# Fitting a nanobody to the helical face of lactose transporter subunit IIA

The chemical problem at this site is that greasy side chains sit among polar and charged ones on a mostly helical surface. A binder has to cover the hydrophobic parts without depriving their neighbours of water or hydrogen-bond partners. The target is subunit IIA of a bacterial lactose-specific PTS transporter, and the binder is a nanobody. Every structure and change in binding here comes from a computer model's assessment of predicted interfaces, not from measurement.

Target sequence: MEKYEQIAFQIISNVGMAKSTFMEAISKSKEGNYTDADNLLKEGNQYLIDGHKVHKDLIQEEAKGESIPMNLLLVHAEDQLMSSEIIKEMAKELIYIHKHYKNN

Starting nanobody: QVQLVESGGGLVQAGGSLRLSCAASGFTFKINAMWWYRQAPGKEREWVAAIFISDGFKWYADSVKGRFTISRDNAKNTVYLQMNSLKPEDTAVYYCNVGTPIPGGPLPEYWGQGTQVTVSA

In silico complex, binder last:
């Protein structure tokens, strides 16, 4: 198993946990539990930060002229990293909506 | 308490097929993946296949690509391994697990009994 497969698994795992945690934050805001929702946003963001740290190592290897084999696993890691950033922003907006419009 | 119950093993001739099942329960942590390992007599446990829960993405060890298919049942916390074109080299006890798979990394602390797969020539 190549080091790039291990890197890809680490990225996918961290960003997958981030996505799941952001979705849970939205769910808590629907229930009116805004304290838990905000805490889950922070938790999810930490997973996303950890995923970016792993991804940075891959970028540094390519910048040094390493030939990085592009396979579906690495493509998946890249698309999940981007999709998790989008989900984070959507979670923030949905929590804001539930928090500020539910009682008005 | 984590419980992992593998089933579906058996004796089969080379070229045959088997479908393994795993029921996972009792975990108190978030999981992102379900996966299969195997251990042949006298060898270390090796990773076989993984499925990521968030998006259903699947990945396989080179030794089983094209022959094995991992899948799961969203409603039952159950993971399956469809094994086709079986070879004597696939003879092993098969184990499932949950969590974040790291090929070549530390093995999980908890394991089920496993299910024996024996492939005769």
């Amino acid at each position: 198993m190549e080091k790039y497969e291990q890197i890809a698994f680490q990225i996918i795992s961290n960003v997958g946990m981030a996505k799941s945690t952001f979705m849970e934050a939205i769910s808590k805001s629907k229930e009116g539990n805004y304290t838990d929702a905000d805490n889950l946003l922070k938790e999810g963001n930490q997973y996303l930060i950890d995923g970016h740290k792993v991804h940075k190592d891959l970028i540094q290897e390519e910048a040094k002229g390493e030939s990085i084999p592009m396979n579906l696993l690495l493509v998946h890691a890249e698309d999940q990293l981007m999709s998790s950033e989008i989900i984070k922003e959507m979670a923030k907006e949905l929590i804001y909506i539930h928090k500020h419009y539910k009682n008005n | 308490q984590v419980q992992l119950v593998e089933s579906g093993g058996g004796l089969v001739q080379a070229g045959g097929s088997l479908r393994l099942s795993c029921a996972a329960s009792g975990f108190t942590f978030k999981i992102n993946a379900m996966w299969w390992y195997r251990q042949a007599p006298g060898k270390e446990r090796e990773w076989v296949a993984a499925i990521f829960i968030s998006d259903g993405f699947k990945w396989y060890a080179d030794s089983v690509k094209g022959r094995f298919t991992i899948s799961r049942d969203n409603a039952k916390n159950t993971v399956y391994l469809q094994m086709n074109s079986l070879k004597p080299e696939d003879t092993a006890v098969y184990y499932c697990n949950v969590g974040t798979p790291i090929p070549g990394g530390p093995l999980p602390e908890y394991w089920g009994q496993g299910t024996q797969v024996t492939v005769s020539a």

Numbering runs sequentially along each chain, rather than by an antibody convention. Each step makes replacements in the baseline, meaning the best design so far, and is compared with it.

## Step 1: K30Y

With K30Y in CDR1, predicted binding is weaker. The binder's Lys30 lies against target Met17, hydrogen-bonds to Thr21 and forms a salt bridge with Glu24. Tyrosine cannot supply that positive charge, which may explain the loss, though the variant has no reliable pose to inspect. The starting design remains the baseline.

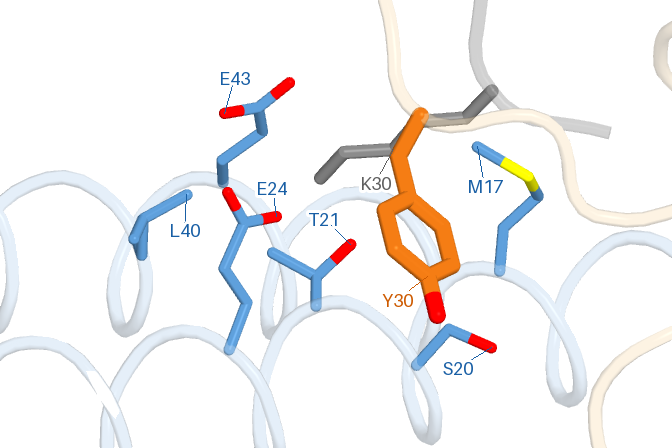
K30Y near target Met17, Thr21 and Glu24, with the old side chain gray, the new one orange and target residues blue. Only one of the repeated predictions is pictured each time, with dashes for its possible hydrogen bonds; a bond that most other predictions lack is treated as absent in the text.

## Step 2: F52L/D55N

The CDR2 pair F52L/D55N ranks lower and is dropped. Binder Phe52 rests against target Phe9 and Ile12, while Asp55 hydrogen-bonds to target His76. Leucine gives up the flat ring and asparagine the charge. Either could matter, and the model cannot place the variant with confidence.

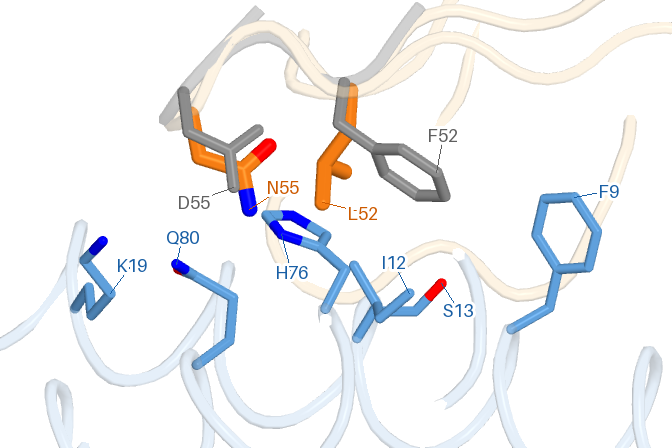
F52L/D55N overlaid on the baseline pose, near target Phe9, Ile12 and His76.

## Step 3: D55T/W59R

D55T/W59R, also in CDR2, is predicted to be very damaging. Besides altering the partner of target His76, it removes binder Trp59, which covers target Phe9 and Leu73 and hydrogen-bonds to Glu5. Arginine is probably a poor cover for those hydrophobic residues, but the pose is uncertain and threonine may share the blame.

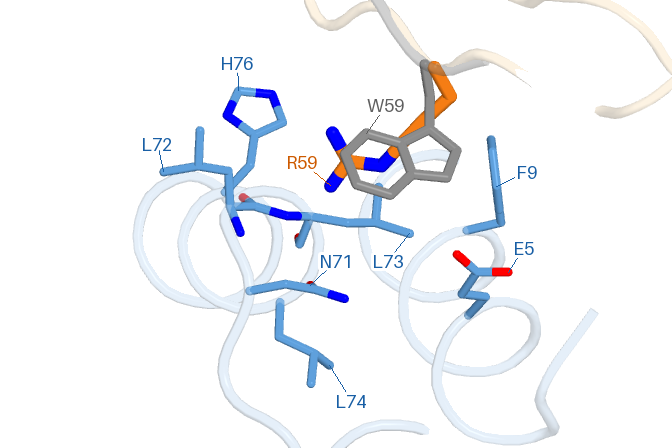
W59R overlaid on the baseline pose, near target Glu5, Phe9 and Leu73.

## Step 4: K30R/P101K

Combining K30R in CDR1 with P101K in CDR3 makes predicted binding stronger, and this becomes the baseline. Binder Arg30 keeps the lysine's contacts with target Met17, Thr21 and Glu24, and adds a salt bridge to Glu43. Its broad guanidinium group is well suited to reaching neighbouring carboxylates.

Binder Pro101 only grazes target Phe9 and Ser13, and Lys101 finds no stable partner. Meanwhile, binder Asn32 gains packing against target Ser13 as Thr100 loses it. The added salt bridge is a plausible explanation, but neither replacement is tested alone.

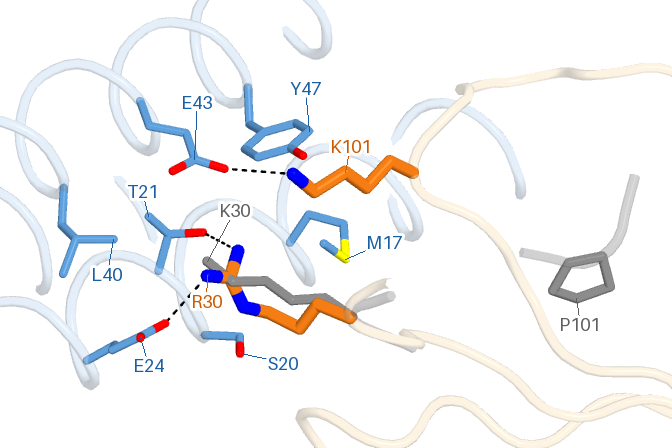
K30R/P101K with target Met17, Thr21, Glu24, Glu43 and Tyr47.

## Step 5: F52E/S54N

F52E/S54N in CDR2 ranks far lower, so the baseline stands. Binder Ser54 only brushes target Gly16, whereas Phe52 covers Phe9 and Ile12. Putting a carboxylate against that hydrophobic pair is the likelier problem, although no dependable pose emerges to support the inference.

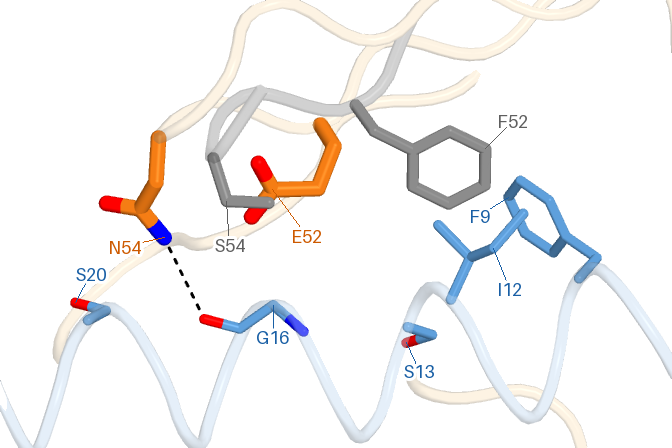
F52E/S54N near target Phe9, Ile12 and Gly16.

## Step 6: G104R

After the single CDR3 replacement G104R, predicted binding is much weaker. Binder Gly104 has only marginal contact with target Gln10, and the variant's placement is uncertain, so contacts do not explain the drop. The loop may need glycine's backbone freedom or small size. Glycine stays.

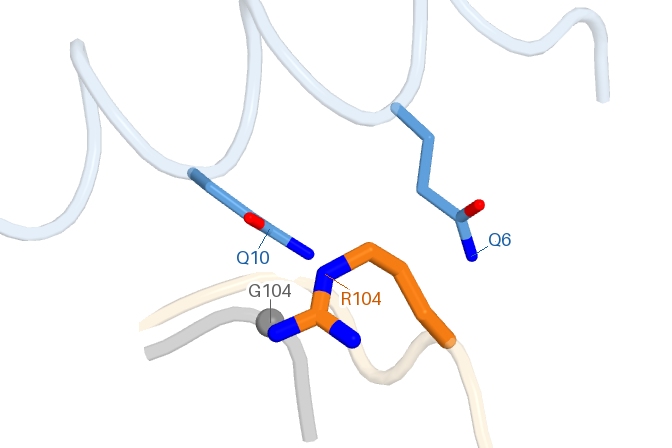
G104R overlaid on the baseline pose, near target Gln6 and Gln10.

## Step 7: S54D/F57V

The model treats S54D/F57V in CDR2 as strongly damaging, and it is discarded. Binder Phe57 lies against target Leu73 and His76, a surface that the short, branched valine may not reach. Aspartate also introduces a charge where Ser54 skims target Gly16. The variant has no convincing pose, and this result cannot separate the two effects.

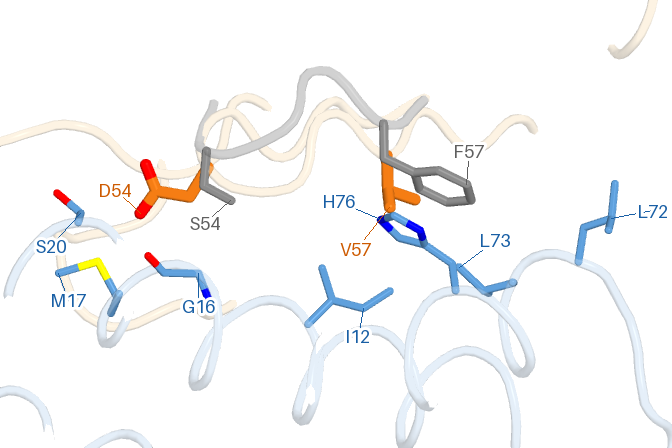
S54D/F57V overlaid on the baseline pose, near target Gly16, Ser20, Leu73 and His76.

## Step 8: N32G/F57L/G104P

N32G/F57L/G104P alters every CDR and ranks far below the baseline. Binder Asn32 hydrogen-bonds to target Ser13, including its backbone, and sits against Met17. Glycine removes that side chain, leucine replaces the ring beside target Leu73 and His76, and proline restricts the backbone at binder position 104. Any of these might account for the poorly defined complex.

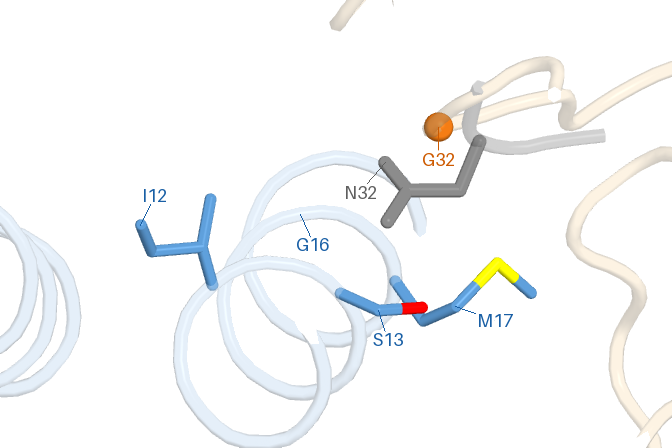
N32G near target Ser13, Gly16 and Met17.

## Step 9: R30K/F57L/P103K

For R30K/F57L/P103K, predicted binding falls sharply, and the model settles on no clear arrangement. Binder position 30 returns to lysine, which in the starting design does not reach target Glu43. Phe57 again loses its ring, and CDR3 loses Pro103, which in this baseline just brushes target Gln10. F57L is shared with step 8, making it a suspect without isolating it.

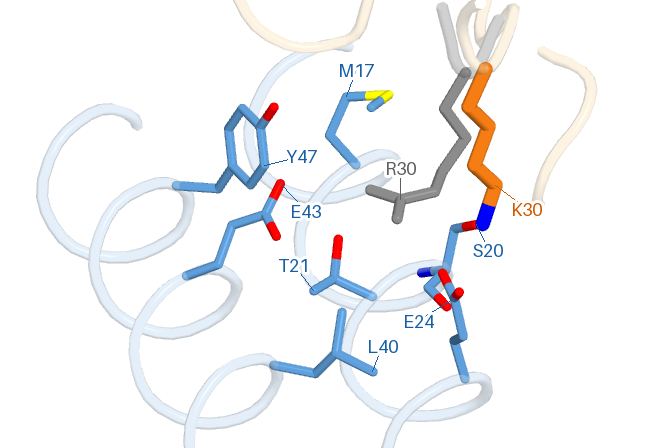
R30K overlaid on the baseline pose, near target Thr21, Glu24 and Glu43.

## Step 10: F52H

F52H on its own is predicted to be very damaging. Histidine keeps a flat aromatic ring in CDR2, but one smaller and more polar than phenylalanine's. The variant cannot be placed reliably, yet the result suggests that target Phe9 and Ile12 need a hydrophobic partner as well as a flat one. Phe52 stays.

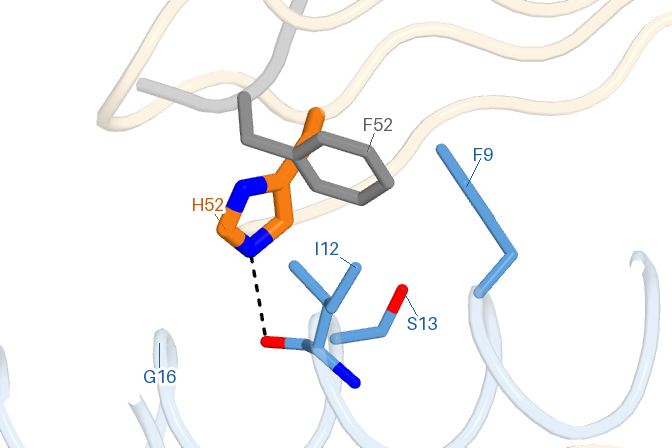
F52H near target Phe9, Ile12 and Ser13.

## Step 11: I31Q/S54Y/F57M

I31Q/S54Y/F57M, spanning CDR1 and CDR2, ranks much lower and is set aside. Binder Ile31 and Ser54 make only glancing contact with target Met17 and Gly16, respectively. Tyrosine could crowd the helix, and flexible methionine may cover target Leu73 and His76 less well than Phe57 does. Without a trustworthy pose, both remain guesses.

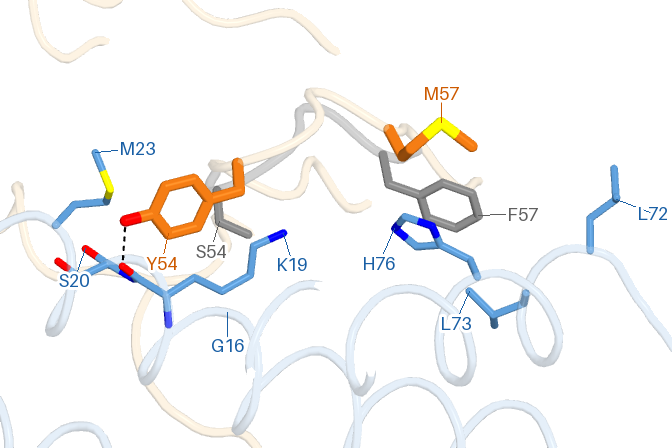
S54Y/F57M near target Gly16, Lys19, Leu73 and His76.

## Step 12: N32V/W59L

With N32V/W59L, predicted binding is far weaker and the docking uncertain. Valine in CDR1 cannot reproduce the side-chain hydrogen bonding of binder Asn32 to target Ser13. In CDR2, Trp59 now spans target Phe9, Leu72 and Leu73 while bonding to Glu5, and leucine offers less surface and no side-chain donor. Either loss could be responsible. The step 4 design remains the baseline.

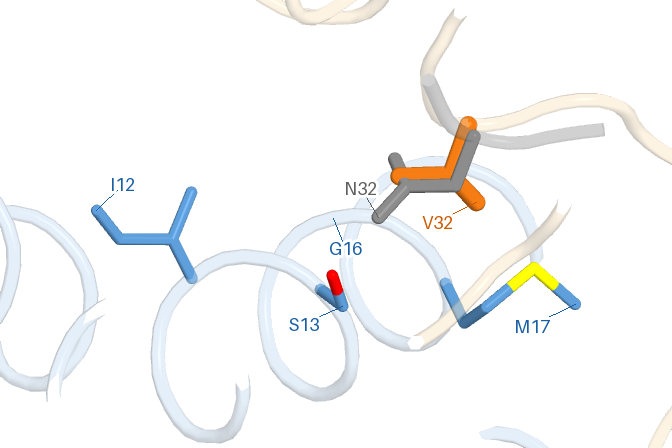
N32V near target Ile12, Ser13 and Met17.

## Step 13: A33S/S54D/P108Q

With A33S/S54D/P108Q, predicted binding is far stronger, and all three replacements are carried forward. Where binder Ser54 only skims target Gly16, Asp54 nestles against Gly16 and Lys19, forms a salt bridge with Lys19 and hydrogen-bonds to Ser20. A short acid suits this spot, since glycine leaves room and the neighbours offer charge and a hydroxyl. Binder positions 33 (CDR1) and 108 (CDR3) have no lasting target contact before or after.

The pose also shifts. Binder Trp35 meets target Met1, and Lys101 hydrogen-bonds to target Asn14 and the Tyr47 backbone contact point. Binder Arg30 loses its bridge to Glu43, and Trp59 its bond to Glu5.

Asp54 is the most visible contributor, but its partners could act indirectly through loop shape. Its presence here also suggests that F57V is the main liability in step 7.

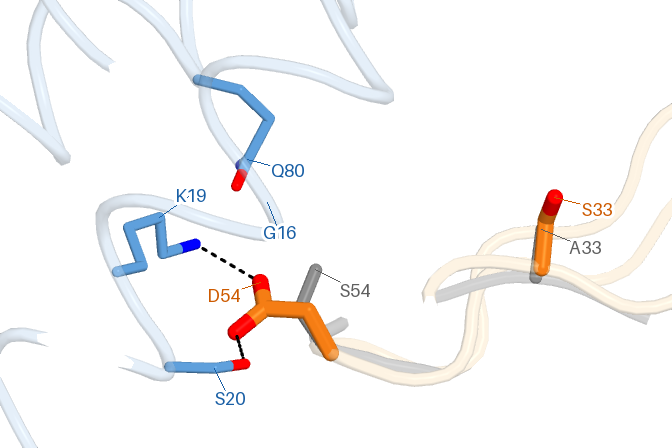
A33S/S54D with target Gly16, Lys19, Ser20 and Gln80.

## Step 14: I102E/P103R

The CDR3 pair I102E/P103R ranks far lower and is not kept. In the shifted pose, binder Pro103 sits against target Glu43, Gln46 and Tyr47, while Ile102 lightly touches Tyr47 and Asp50. Glutamate might repel Asp50, and arginine sacrifices proline's compact, rigid ring. The variant's pose is too uncertain to distinguish these explanations.

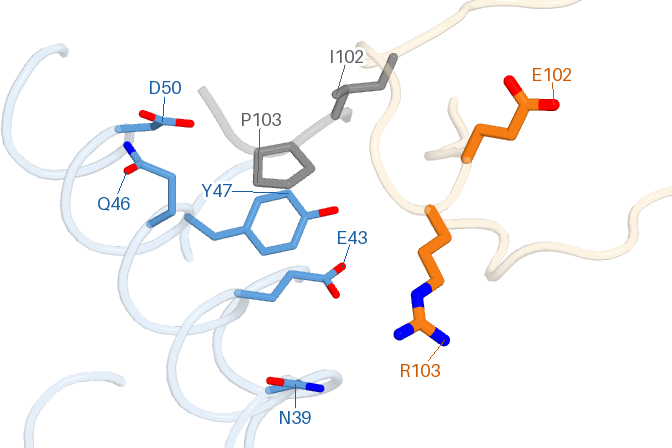
I102E/P103R overlaid on the baseline pose, near target Glu43, Gln46, Tyr47 and Asp50.

## Step 15: N32S

N32S in CDR1 is predicted to be advantageous and becomes the baseline. Binder Ser32 stays against target Ser13 and Met17 but gives up asparagine's hydrogen bonds to Ser13, while binder Phe57 gains contact with target Ile12. Perhaps the smaller side chain lets the loops settle more snugly. The glycine and valine tried here earlier come with other replacements and another baseline, so they do not show that those hydrogen bonds are needed.

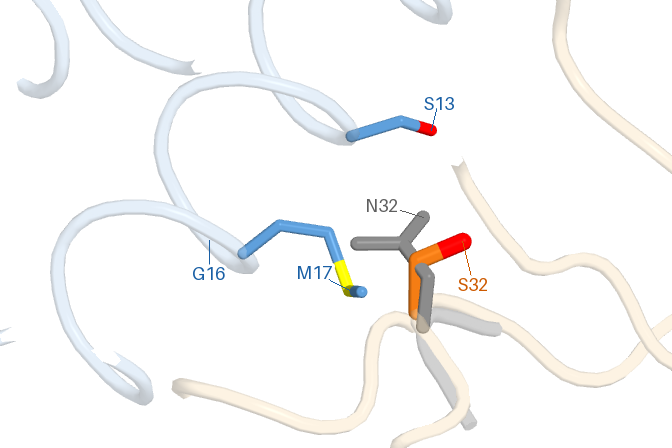
N32S near target Ser13, Gly16 and Met17.

## Step 16: D54L/D55G

D54L/D55G makes predicted binding much weaker and leaves no well-defined complex. It strips both acids from this stretch of CDR2: binder Asp54, which pairs with target Lys19 and Ser20, and Asp55, which bonds to His76. Neither new side chain can make those polar interactions, a likely reason for the loss. Both aspartates stay.

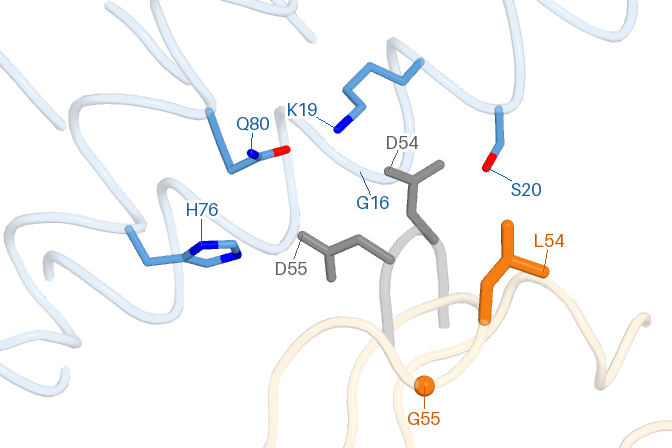
D54L/D55G overlaid on the baseline pose, near target Lys19, Ser20 and His76.

## Step 17: F52L

F52L, now without the D55N of step 2, ranks far below the baseline and has no dependable pose. Leucine is hydrophobic but lacks the broad face that binder Phe52 presents to target Phe9 and Ile12. Taken with the histidine result, this suggests that the position needs both ring shape and nonpolar character.

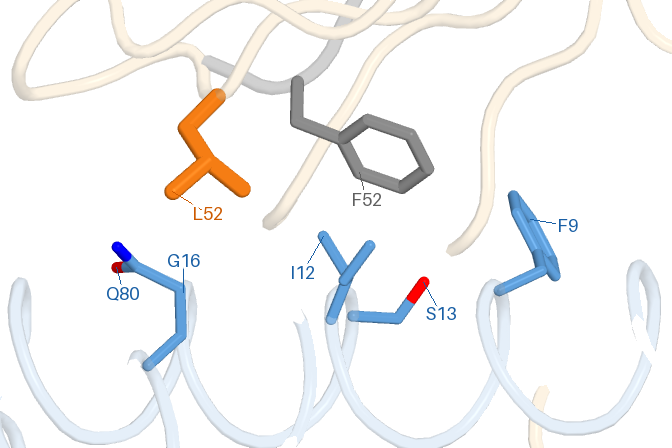
F52L near target Phe9, Ile12 and Ser13.

## What this target wants from a binder

The best design is the one from step 15, carrying K30R/N32S/A33S/S54D/P101K/P108Q. It ranks far higher than the start, and its interface is modelled with confidence.

Final nanobody: QVQLVESGGGLVQAGGSLRLSCAASGFTFRISSMWWYRQAPGKEREWVAAIFIDDGFKWYADSVKGRFTISRDNAKNTVYLQMNSLKPEDTAVYYCNVGTKIPGGPLQEYWGQGTQVTVSA

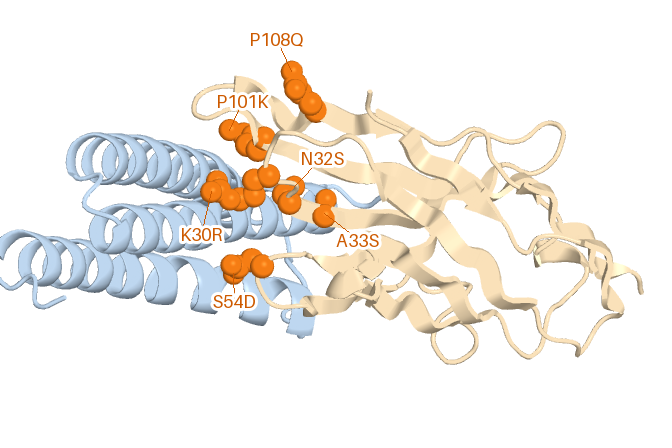
The whole final complex, with the target pale blue, the binder pale orange and side chains that differ from the start shown as orange spheres.

The predictions favor an aromatic core over the target's Phe9, Ile12, Leu72 and Leu73, supplied by binder Phe52, Phe57 and Trp59. Phe52 has the clearest support, because the other two are only replaced in combinations. Binder Trp35 and framework Trp47 extend the cover across target Met1 and Phe9.

Around that core, they favor matched charges: arginine at binder position 30 for target Thr21 and Glu24, aspartate at 54 for Lys19 and Ser20, and aspartate at 55 for His76. A small serine suits position 32, beside target Ser13 and Met17. In CDR3, Lys101 engages target Asn14, Tyr47 and Asp50, Pro103 rests on the same helix as Tyr47, and Gly104 makes a backbone hydrogen bond with Asp50.

The predictions argue against shrinking the core aromatics or making them polar, removing the charges that meet target partners, and putting a bulky residue at position 104, where even a lightly contacting glycine proves costly to replace.